Nanobody design against an HPt domain-containing protein from Enterocloster clostridioformis

The target was an HPt (histidine phosphotransfer) domain-containing protein from Enterocloster clostridioformis, and the sequence used may cover only one domain of it. The site was a mostly helical surface with both hydrophobic and charged side chains. The binder was a nanobody (VHH) of 121 residues. All structures and outcomes below came from computation, so they are plausible predictions that no experiment has verified.

Target sequence: MDEVRKERLMVAGIDVNGTLERFMGNEALLEQMLNKFKDDTHFQKLLEAAKQLNGDEGLSFSHTLKGMCGNLGMTELYELFDRQVRIFRGGDIADAFALLSEITPVYERMMEAICGVA

Starting nanobody: QVQLVESGGGLVQAGGSLRLSCAASGRTESISMAGWFRQAPGKEREFVAVVFEYIGSADYAHSVKGRFTISRDNAKNTVYLQMNSLKPEDTAVYYCAVEIFLTPSGRKRYWGQGTQVTVSS

The two are predicted to dock like this:
């Protein structure tokens, strides 16, 4: 991972240094896991659950996405999914899905940074 | 508020096997990462193996890849390190570590007290 890419990830809101510390400085492992996130389909499934107002699937996908963001140091996105999970668990399904308007631009910012497109 | 207790260390001949266990207690529901480290006399603590809960898989130090396997039993809150084809250079105190997510408080790592592994030639 070169310094330009590291800087782009940090500007996008990824805690690269903290995540590398957890990965024992293994930059190749971090890149491998970022690629897995790029190819992950849980966000698309969450959007489909929203179209159907399927609260059980929405909670399941949101919870998994929260965990992935935590492993990767995506702090802002983690907190948004954490908030969505709490709203689902409170039974406010429509309000939980409404949070997608705030989540989606942050998710897209993460994807853009990972793909290396400025 | 996580306590870790390692067990399973001991004396073994080269080529032998040991299975280390790390039992976690306390607030274990937020554990996102578990790993093993080791420290030989006069050396710095070094990474051995790690497993992630949500994204990624197990990863290993080059010196142990193919010989060691990390695994988790979530029902028992226990992390294992299966060590096969042991060599004298594997002699060390082995430490278990876990991390929990504490957003907004950041991440917190907990360590065990260590278990001695001695491999005789």
């Amino acid at each position: 991972m070169d310094e330009v890419r590291k800087e782009r990830l940090m500007v996008a809101g990824i805690d690269v240094n903290g995540t590398l510390e957890r990965f024992m400085g293994n930059e190749a492992l971090l890149e491998q896991m970022l690629n897995k996130f790029k190819d992950d389909t849980h966000f698309q499934k969450l959007l489909e659950a929203a179209k159907q107002l399927n609260g059980d699937e929405g909670l399941s996908f949101s919870h998994t996405l929260k965990g992935m963001c935590g492993n990767l140091g995506m702090t802002e996105l983690y907190e948004l999914f954490d908030r969505q999970v709490r709203i689902f668990r409170g039974g406010d399904i429509a309000d939980a899905f409404a949070l997608l308007s705030e989540i989606t631009p942050v998710y897209e910012r993460m994807m853009e940074a990972i793909c290396g497109v400025a | 508020q996580v306590q870790l207790v390692e067990s399973g260390g001991g004396l073994v001949q080269a080529g032998g096997s040991l299975r280390l266990s790390c039992a976690a207690s306390g607030r274990t529901e937020s554990i996102s990462m578990a790993g093993w480290f080791r420290q030989a006399p006069g050396k710095e603590r070094e990474f051995v193996a790690v497993v992630f809960e949500y994204i990624g898989s197990a990863d290993y130090a080059h010196s142990v890849k193919g010989r060691f396997t990390i695994s988790r039993d979530n029902a028992k809150n226990t992390v294992y390190l299966q060590m096969n084809s042991l060599k004298p250079e594997d002699t060390a105190v082995y430490y278990c570590a876990v991390e929990i997510f504490l957003t907004p408080s950041g991440r917190k790592r907990y360590w065990g007290q260590g278990t001695q592994v001695t491999v005789s030639s």

Residues were numbered sequentially along each chain, without an antibody numbering scheme. At the start, the binder's CDR2 lay against the target around Met33, Met68 and Asn71, CDR3 reached the target's Arg22, Gly70 and Tyr78, and framework residues Phe37 and Phe47 rested on the target's Met24. Every edit was made in the binder. Each variant was built from and compared with the best design up to that point, called the current lead.

1. Against the target, the Glu99→Gln variant was predicted to perform far worse than the current lead, the starting design. Glu99, in CDR3, had lain against the target's Arg22 and formed a salt bridge with it. The variant could not be placed on the target with confidence. Glutamine has nearly the shape of glutamate but no charge, which suggested that the negative charge was what mattered. The edit was dropped.

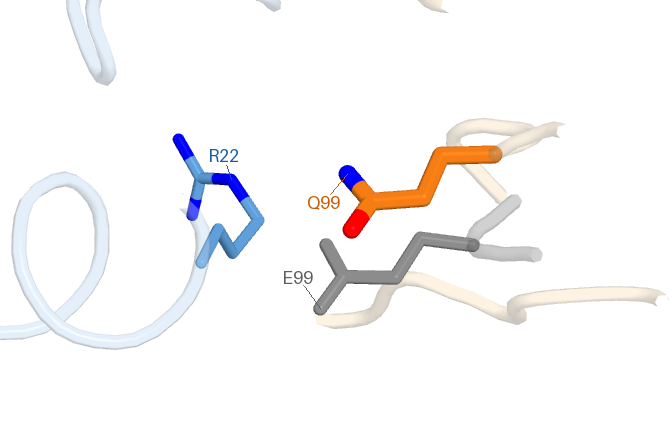
Glu99→Gln beside the target's Arg22, with the old side chain in gray, the new one in orange and target residues in blue. Here and below, any dashes link polar atoms that lie close in one sampled model; the text follows the consensus of the predictions, so the two can differ.

2. Glu99→Asn probably left the binder holding the target far less tightly, according to the prediction. Asparagine is neutral and shorter than glutamate, so it could not reproduce the salt bridge to the target's Arg22, and again no reliable binding position emerged. The failure of both amides pointed to the lost charge as the common cause. Glu99 stayed.

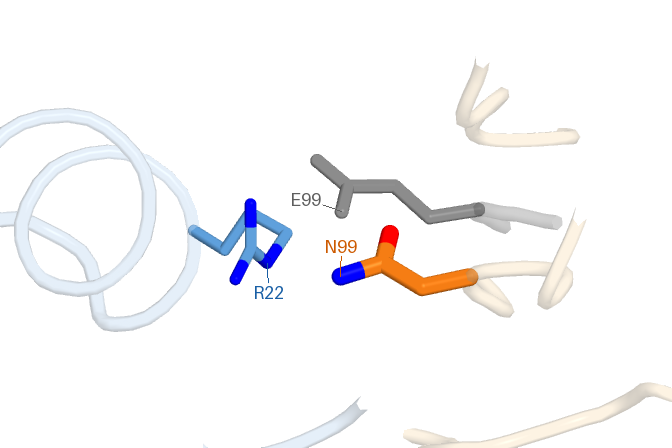
Glu99→Asn shown with the target's Arg22.

3. With Ser32→Val and Tyr54→Ser introduced, the binder's predicted affinity for the target fell steeply. Ser32, in CDR1, had only grazed the target's Asn71. Tyr54, in CDR2, had covered the target's Gly67, Met68 and Asn71 and made a backbone hydrogen bond to Asn71. The variant's placement was uncertain. Losing the large ring was a plausible cause, but the two edits could not be separated, and neither was kept.

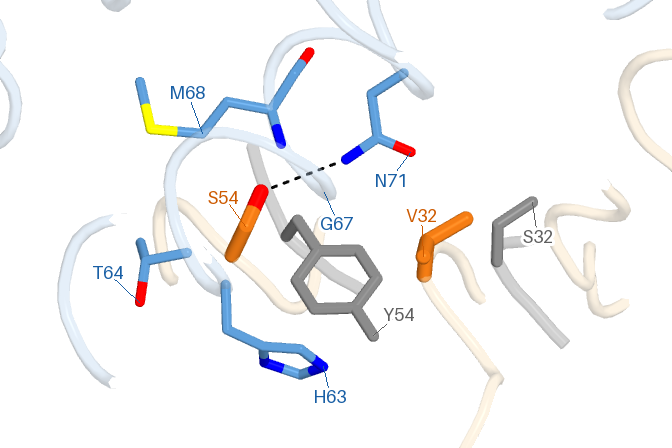
Tyr54→Ser and Ser32→Val near the target's His63, Thr64, Gly67, Met68 and Asn71.

4. If Arg109→Ser went ahead, the current lead was expected to be roughly matched as a binder of the target. Arg109, in CDR3, had only brushed the target's Arg22, and serine made no consistent contact. The position appeared peripheral, since removing a positive charge near a target arginine brought no clear benefit. The lead was unchanged.

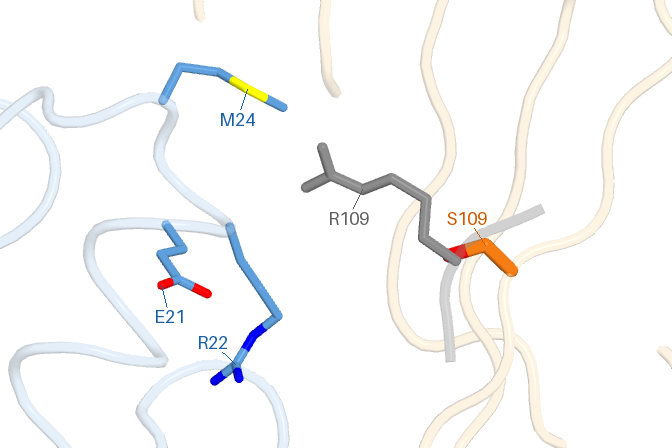
Arg109→Ser with the target's Glu21, Arg22 and Met24.

5. Should Ile55→Trp and Glu99→Gln be made, recognition of the target was predicted to deteriorate sharply. Ile55, in CDR2, had nestled among the target's Met33, Lys36, Met68 and Leu72, with a backbone hydrogen bond to Asn71. No trustworthy complex was obtained. Tryptophan may have been too bulky, but Glu99→Gln, which removed the salt bridge to the target's Arg22, had already caused a large loss alone. Little could be learned about position 55, and both edits were discarded.

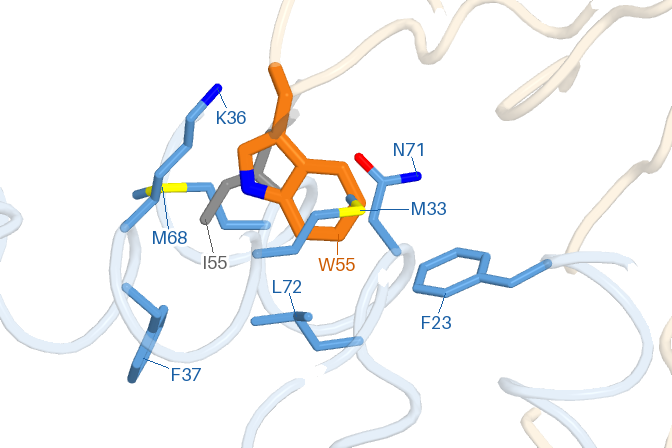
Ile55→Trp, laid onto the earlier design's pose, among the target's Phe23, Met33, Lys36, Phe37, Met68, Asn71 and Leu72.

6. Against the target, the variant with Tyr54→Phe and Ser57→Ile was predicted to perform better than the current lead. Phe54 kept tyrosine's contacts with the target's Gly67 and Met68 and the backbone hydrogen bond to Asn71. It no longer packed against Asn71 but reached His63 and Thr64. Also in CDR2, Ser57 had scarcely met the target's Lys36, whereas Ile57 lay against Gln32, Met33 and Lys36. The binder's Ile55 gained a backbone hydrogen bond to the target's Lys36 and lost contact with Leu72. Broader nonpolar contact was a likely explanation, though neither edit could be credited alone. Both were carried forward.

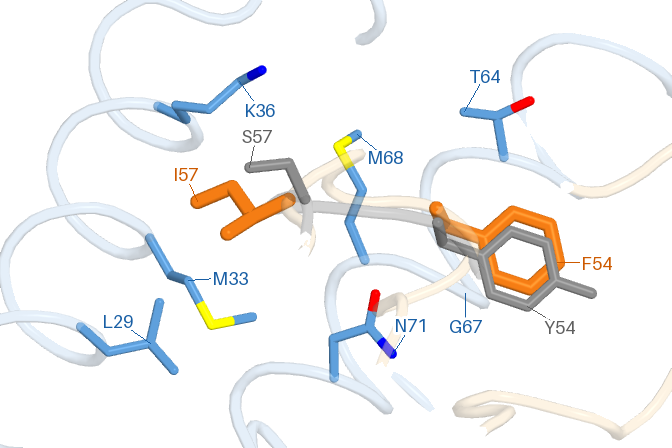
Tyr54→Phe and Ser57→Ile with the target's Leu29, Met33, Lys36, Thr64, Gly67, Met68 and Asn71.

7. Phe54→Met together with Phe101→Met probably made the binder grip the target less tightly, as modelled. Phe54 had spanned the target's His63, Thr64, Gly67 and Met68, while Phe101, in CDR3, had rested on Gly70 and Tyr78. The variant found no convincing position. Methionine is hydrophobic but flexible, and may have replaced a flat ring poorly at either place or both. The phenylalanines were retained.

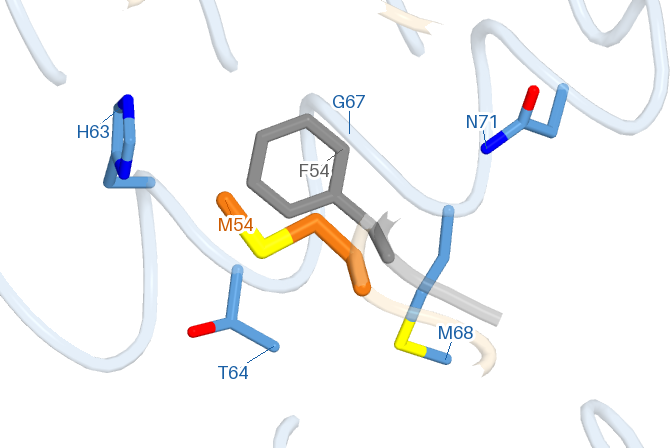
Phe54→Met beside the target's His63, Thr64, Gly67, Met68 and Asn71.

8. With Ile57→Leu introduced, the computed affinity for the target held about steady. Leucine touched the same target residues as isoleucine: Gln32, Met33 and Lys36. The binder's Ile55 lost its backbone hydrogen bond to the target's Lys36, and Glu99 lost its packing against Arg22, without evident cost. This patch seemed to accept either shape of aliphatic side chain. Ile57 remained in the lead.

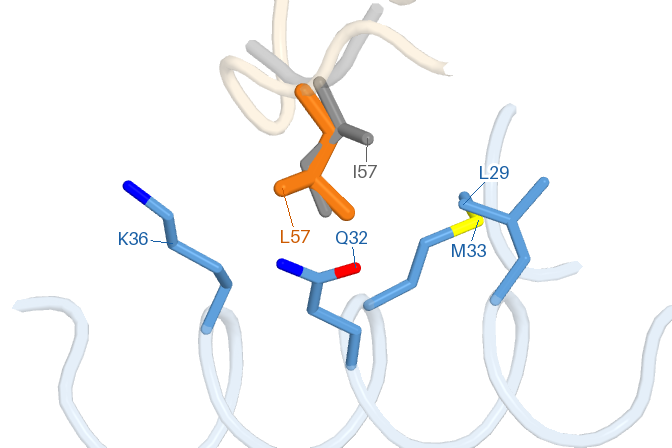
Ile57→Leu against the target's Leu29, Gln32, Met33 and Lys36.

9. If Phe101→Arg went ahead, the prediction was that the current lead would remain the better binder of the target. The ring had lain against the target's Gly70 and Tyr78, and with arginine there the binder could not be positioned reliably. A flexible, charged chain probably suited that surface less well and may have been repelled by the target's Arg22. Because this edit came alone, it gave direct support for keeping Phe101.

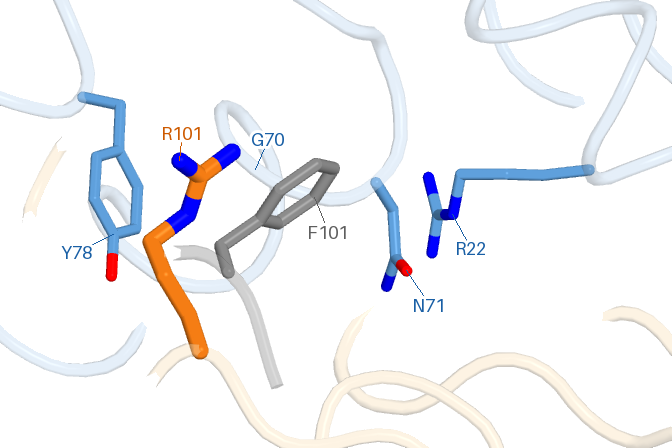
Phe101→Arg with the target's Arg22, Gly70, Asn71 and Tyr78.

10. Should Ser32→Leu be made, recognition of the target was expected to improve. In the current lead, Ser32 made a backbone hydrogen bond to the target's Asn71. Leucine preserved it and added contact with Gly70. Glycine leaves a helix surface exposed, and a nonpolar side chain of sufficient reach can cover it. That apparently outweighed the contacts lost between the binder's Phe101 and the target's Gly70, and between the binder's Pro104 and the target's Glu79. Leu32 joined the lead.

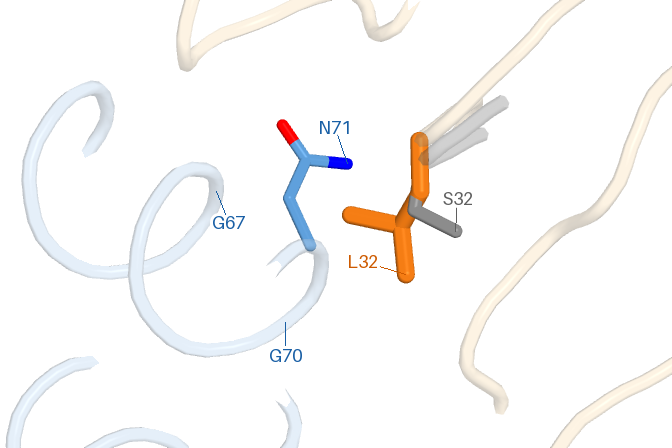
Ser32→Leu next to the target's Gly67, Gly70 and Asn71.

11. Against the target, the variant with Phe52→Glu and Phe54→Ser was predicted to perform far worse than the current lead. Phe52, in CDR2, had sat against the target's Phe23, Leu29, Met33 and Asn71, and Phe54 against His63, Thr64, Gly67 and Met68. No dependable arrangement was found. The edits removed both rings and put a charge where the surface was largely hydrophobic, and either change could have been damaging. Neither was kept.

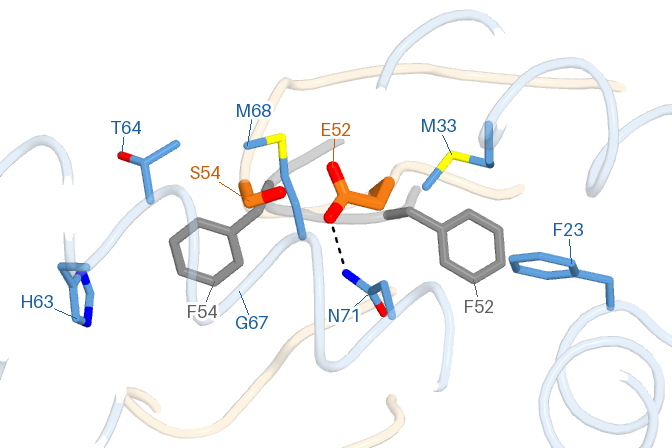
Phe54→Ser and Phe52→Glu with the target's Phe23, Met33, His63, Thr64, Gly67, Met68 and Asn71.

12. Glu53→Tyr probably left the binder holding the target more tightly, by the model's estimate. Both the old and the new residue at this CDR2 position made only marginal contact with the target's Asn71, so the contacts did not explain the gain. An effect on loop shape or overall charge was possible but speculative. Tyr53 was carried forward.

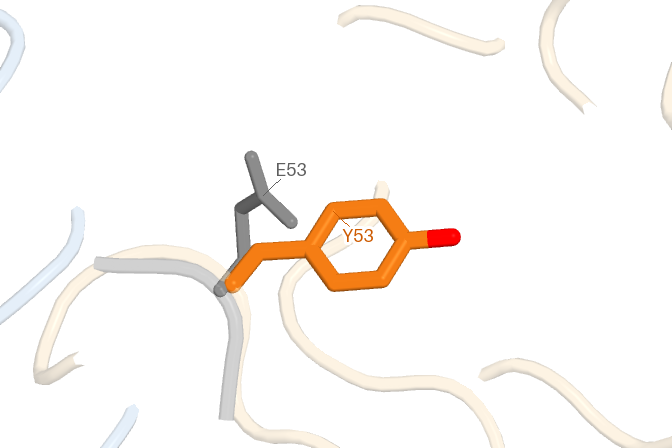
Glu53→Tyr, with no target residue close enough to be drawn.

13. With Leu32→Asn introduced, the binder's predicted affinity fell. In the current lead, Leu32 covered the target's Gly67 and Gly70. Asparagine kept the backbone hydrogen bond to Asn71 but lost both glycine contacts, and the binder's Arg107 lost its hydrogen bond to the backbone of the target's Gly70. Like the earlier comparison with serine, this suggested that nonpolar coverage was leucine's advantage. Leu32 stayed.

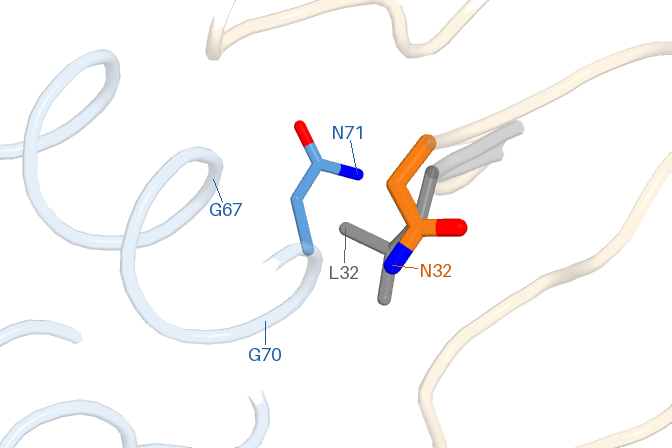
Leu32→Asn next to the target's Gly67, Gly70 and Asn71.

14. If Glu29→Asp and Asp59→Val went ahead, the current lead was expected to be outperformed as a binder of the target. In CDR1, Glu29 had hardly reached the target's His63, whereas Asp29 formed a salt bridge with Arg89. In CDR2, Asp59 had hydrogen bonded to the target's Asn26 and touched Leu29, while Val59 lay against Met24 instead. Neighboring contacts shifted too. The binder's Ile55 and Ile57 both gained the target's Phe23, Ile55 exchanged Lys36 for Leu72, and Phe52 left Leu29 and Met33. The new charge pair, the hydrophobic repacking or both could have produced the gain. Both edits entered the lead.

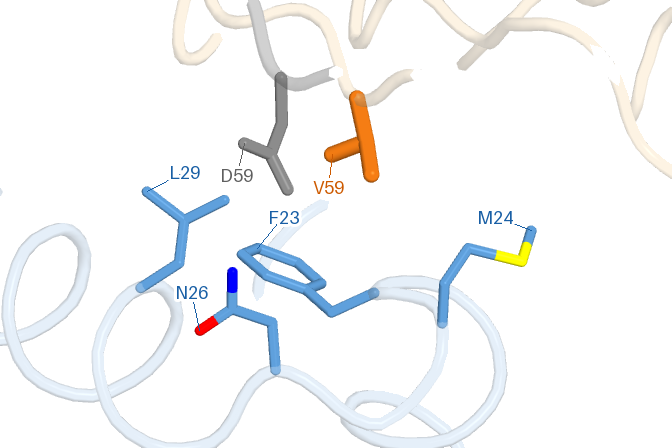
Asp59→Val with the target's Phe23, Met24, Asn26 and Leu29.

15. Should Phe54→Gly and Arg107→His be made, recognition of the target was predicted to deteriorate. Gly54 retained the backbone hydrogen bond to the target's Asn71 but none of the ring's packing. Arg107, in CDR3, had lain against the target's Arg22 despite their like charges and hydrogen bonded to the backbone of Gly70. Histidine lost that bond but stayed against Arg22 and hydrogen bonded to it. Elsewhere, the binder's Ile55 and Ile57 moved from the target's Phe23 toward Lys36 and Gln32 respectively, Phe52 regained the target's Met33, and the binder's own Met33 lost Arg22. The missing ring was a reasonable suspect, though not an isolated one. Both edits were dropped.

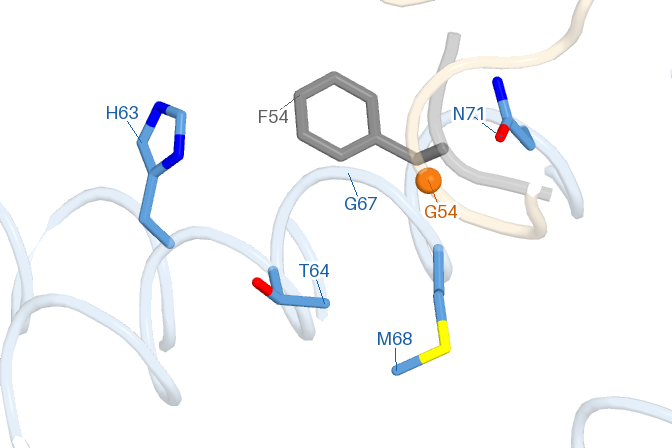
Phe54→Gly beside the target's His63, Thr64, Gly67, Met68 and Asn71.

16. Against the target, the variant with Ile55→Phe and Glu99→Asn was predicted to perform far worse than the current lead. Asn99 made only glancing contact with the target's Arg22, in place of the salt bridge. Phe55 still met the target's Met33, Met68, Asn71 and Leu72, but traded Phe23 for Lys36. The backbone hydrogen bonds from binder positions 32, 54 and 55 to the target's Asn71 all vanished. Phe52 also left Asn71 and regained the target's Leu29 and Met33, while Ile57 regained Lys36. The larger ring may have displaced the loop, but Glu99→Asn had been very damaging by itself. Neither edit was kept.

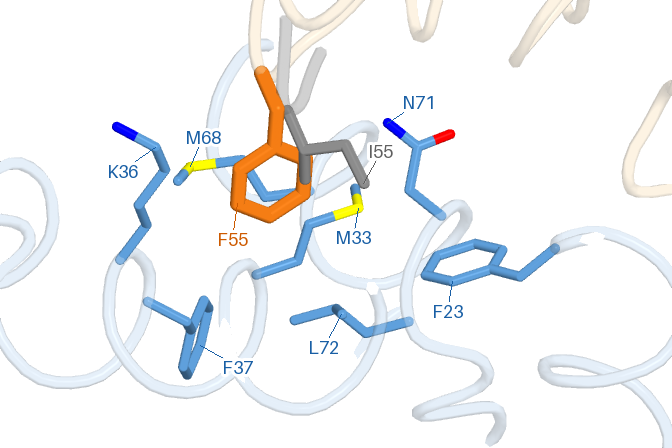
Ile55→Phe among the target's Phe23, Met33, Lys36, Phe37, Met68, Asn71 and Leu72.

The best design overall was variant 14, carrying Glu29→Asp, Ser32→Leu, Glu53→Tyr, Tyr54→Phe, Ser57→Ile and Asp59→Val. It was predicted to bind far better than the starting nanobody, and its interface was modelled with confidence.

Final nanobody: QVQLVESGGGLVQAGGSLRLSCAASGRTDSILMAGWFRQAPGKEREFVAVVFYFIGIAVYAHSVKGRFTISRDNAKNTVYLQMNSLKPEDTAVYYCAVEIFLTPSGRKRYWGQGTQVTVSS

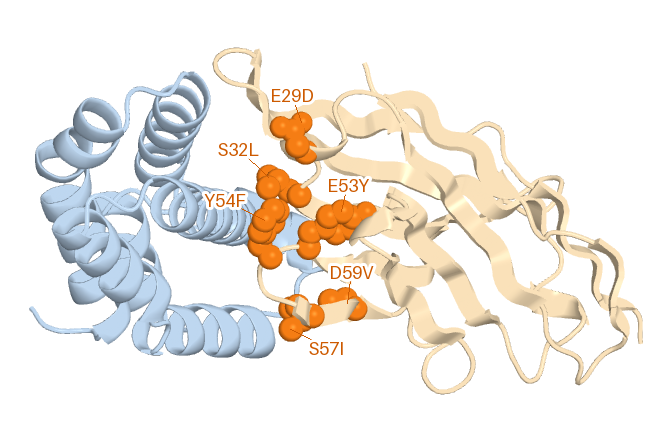
The whole final complex, with the target in pale blue, the binder in pale orange and the side chains that differ from the start as orange spheres.

The predictions favored a hydrophobic center with acidic residues facing the target's arginines. The clearest requirement was binder Glu99, paired with the target's Arg22. Asp29 supplied another salt bridge, to the target's Arg89, although its contribution was never isolated. In the center, binder positions 32, 54 and 55 made backbone hydrogen bonds to the target's Asn71. Leucine at binder position 32 covered the target's Gly67 and Gly70, and aromatic rings at 52, 54 and 101 lay on the target's Phe23, the stretch from His63 to Met68, and Tyr78, respectively. Aliphatic side chains at binder positions 55, 57 and 59 fitted the hydrophobic surface around the target's Phe23, Met24 and Met33, with isoleucine or leucine acceptable at 57. Tyrosine was favored at binder position 53 for reasons the contacts did not reveal, and position 109 tolerated serine.

The predictions argued against a neutral amide at binder position 99, a small polar residue at 32 and arginine at 101. Replacing the rings at 52 or 54 with non-aromatic residues, or enlarging Ile55 to an aromatic one, also appeared only in poorer variants, but always alongside another edit, so those cautions were less certain.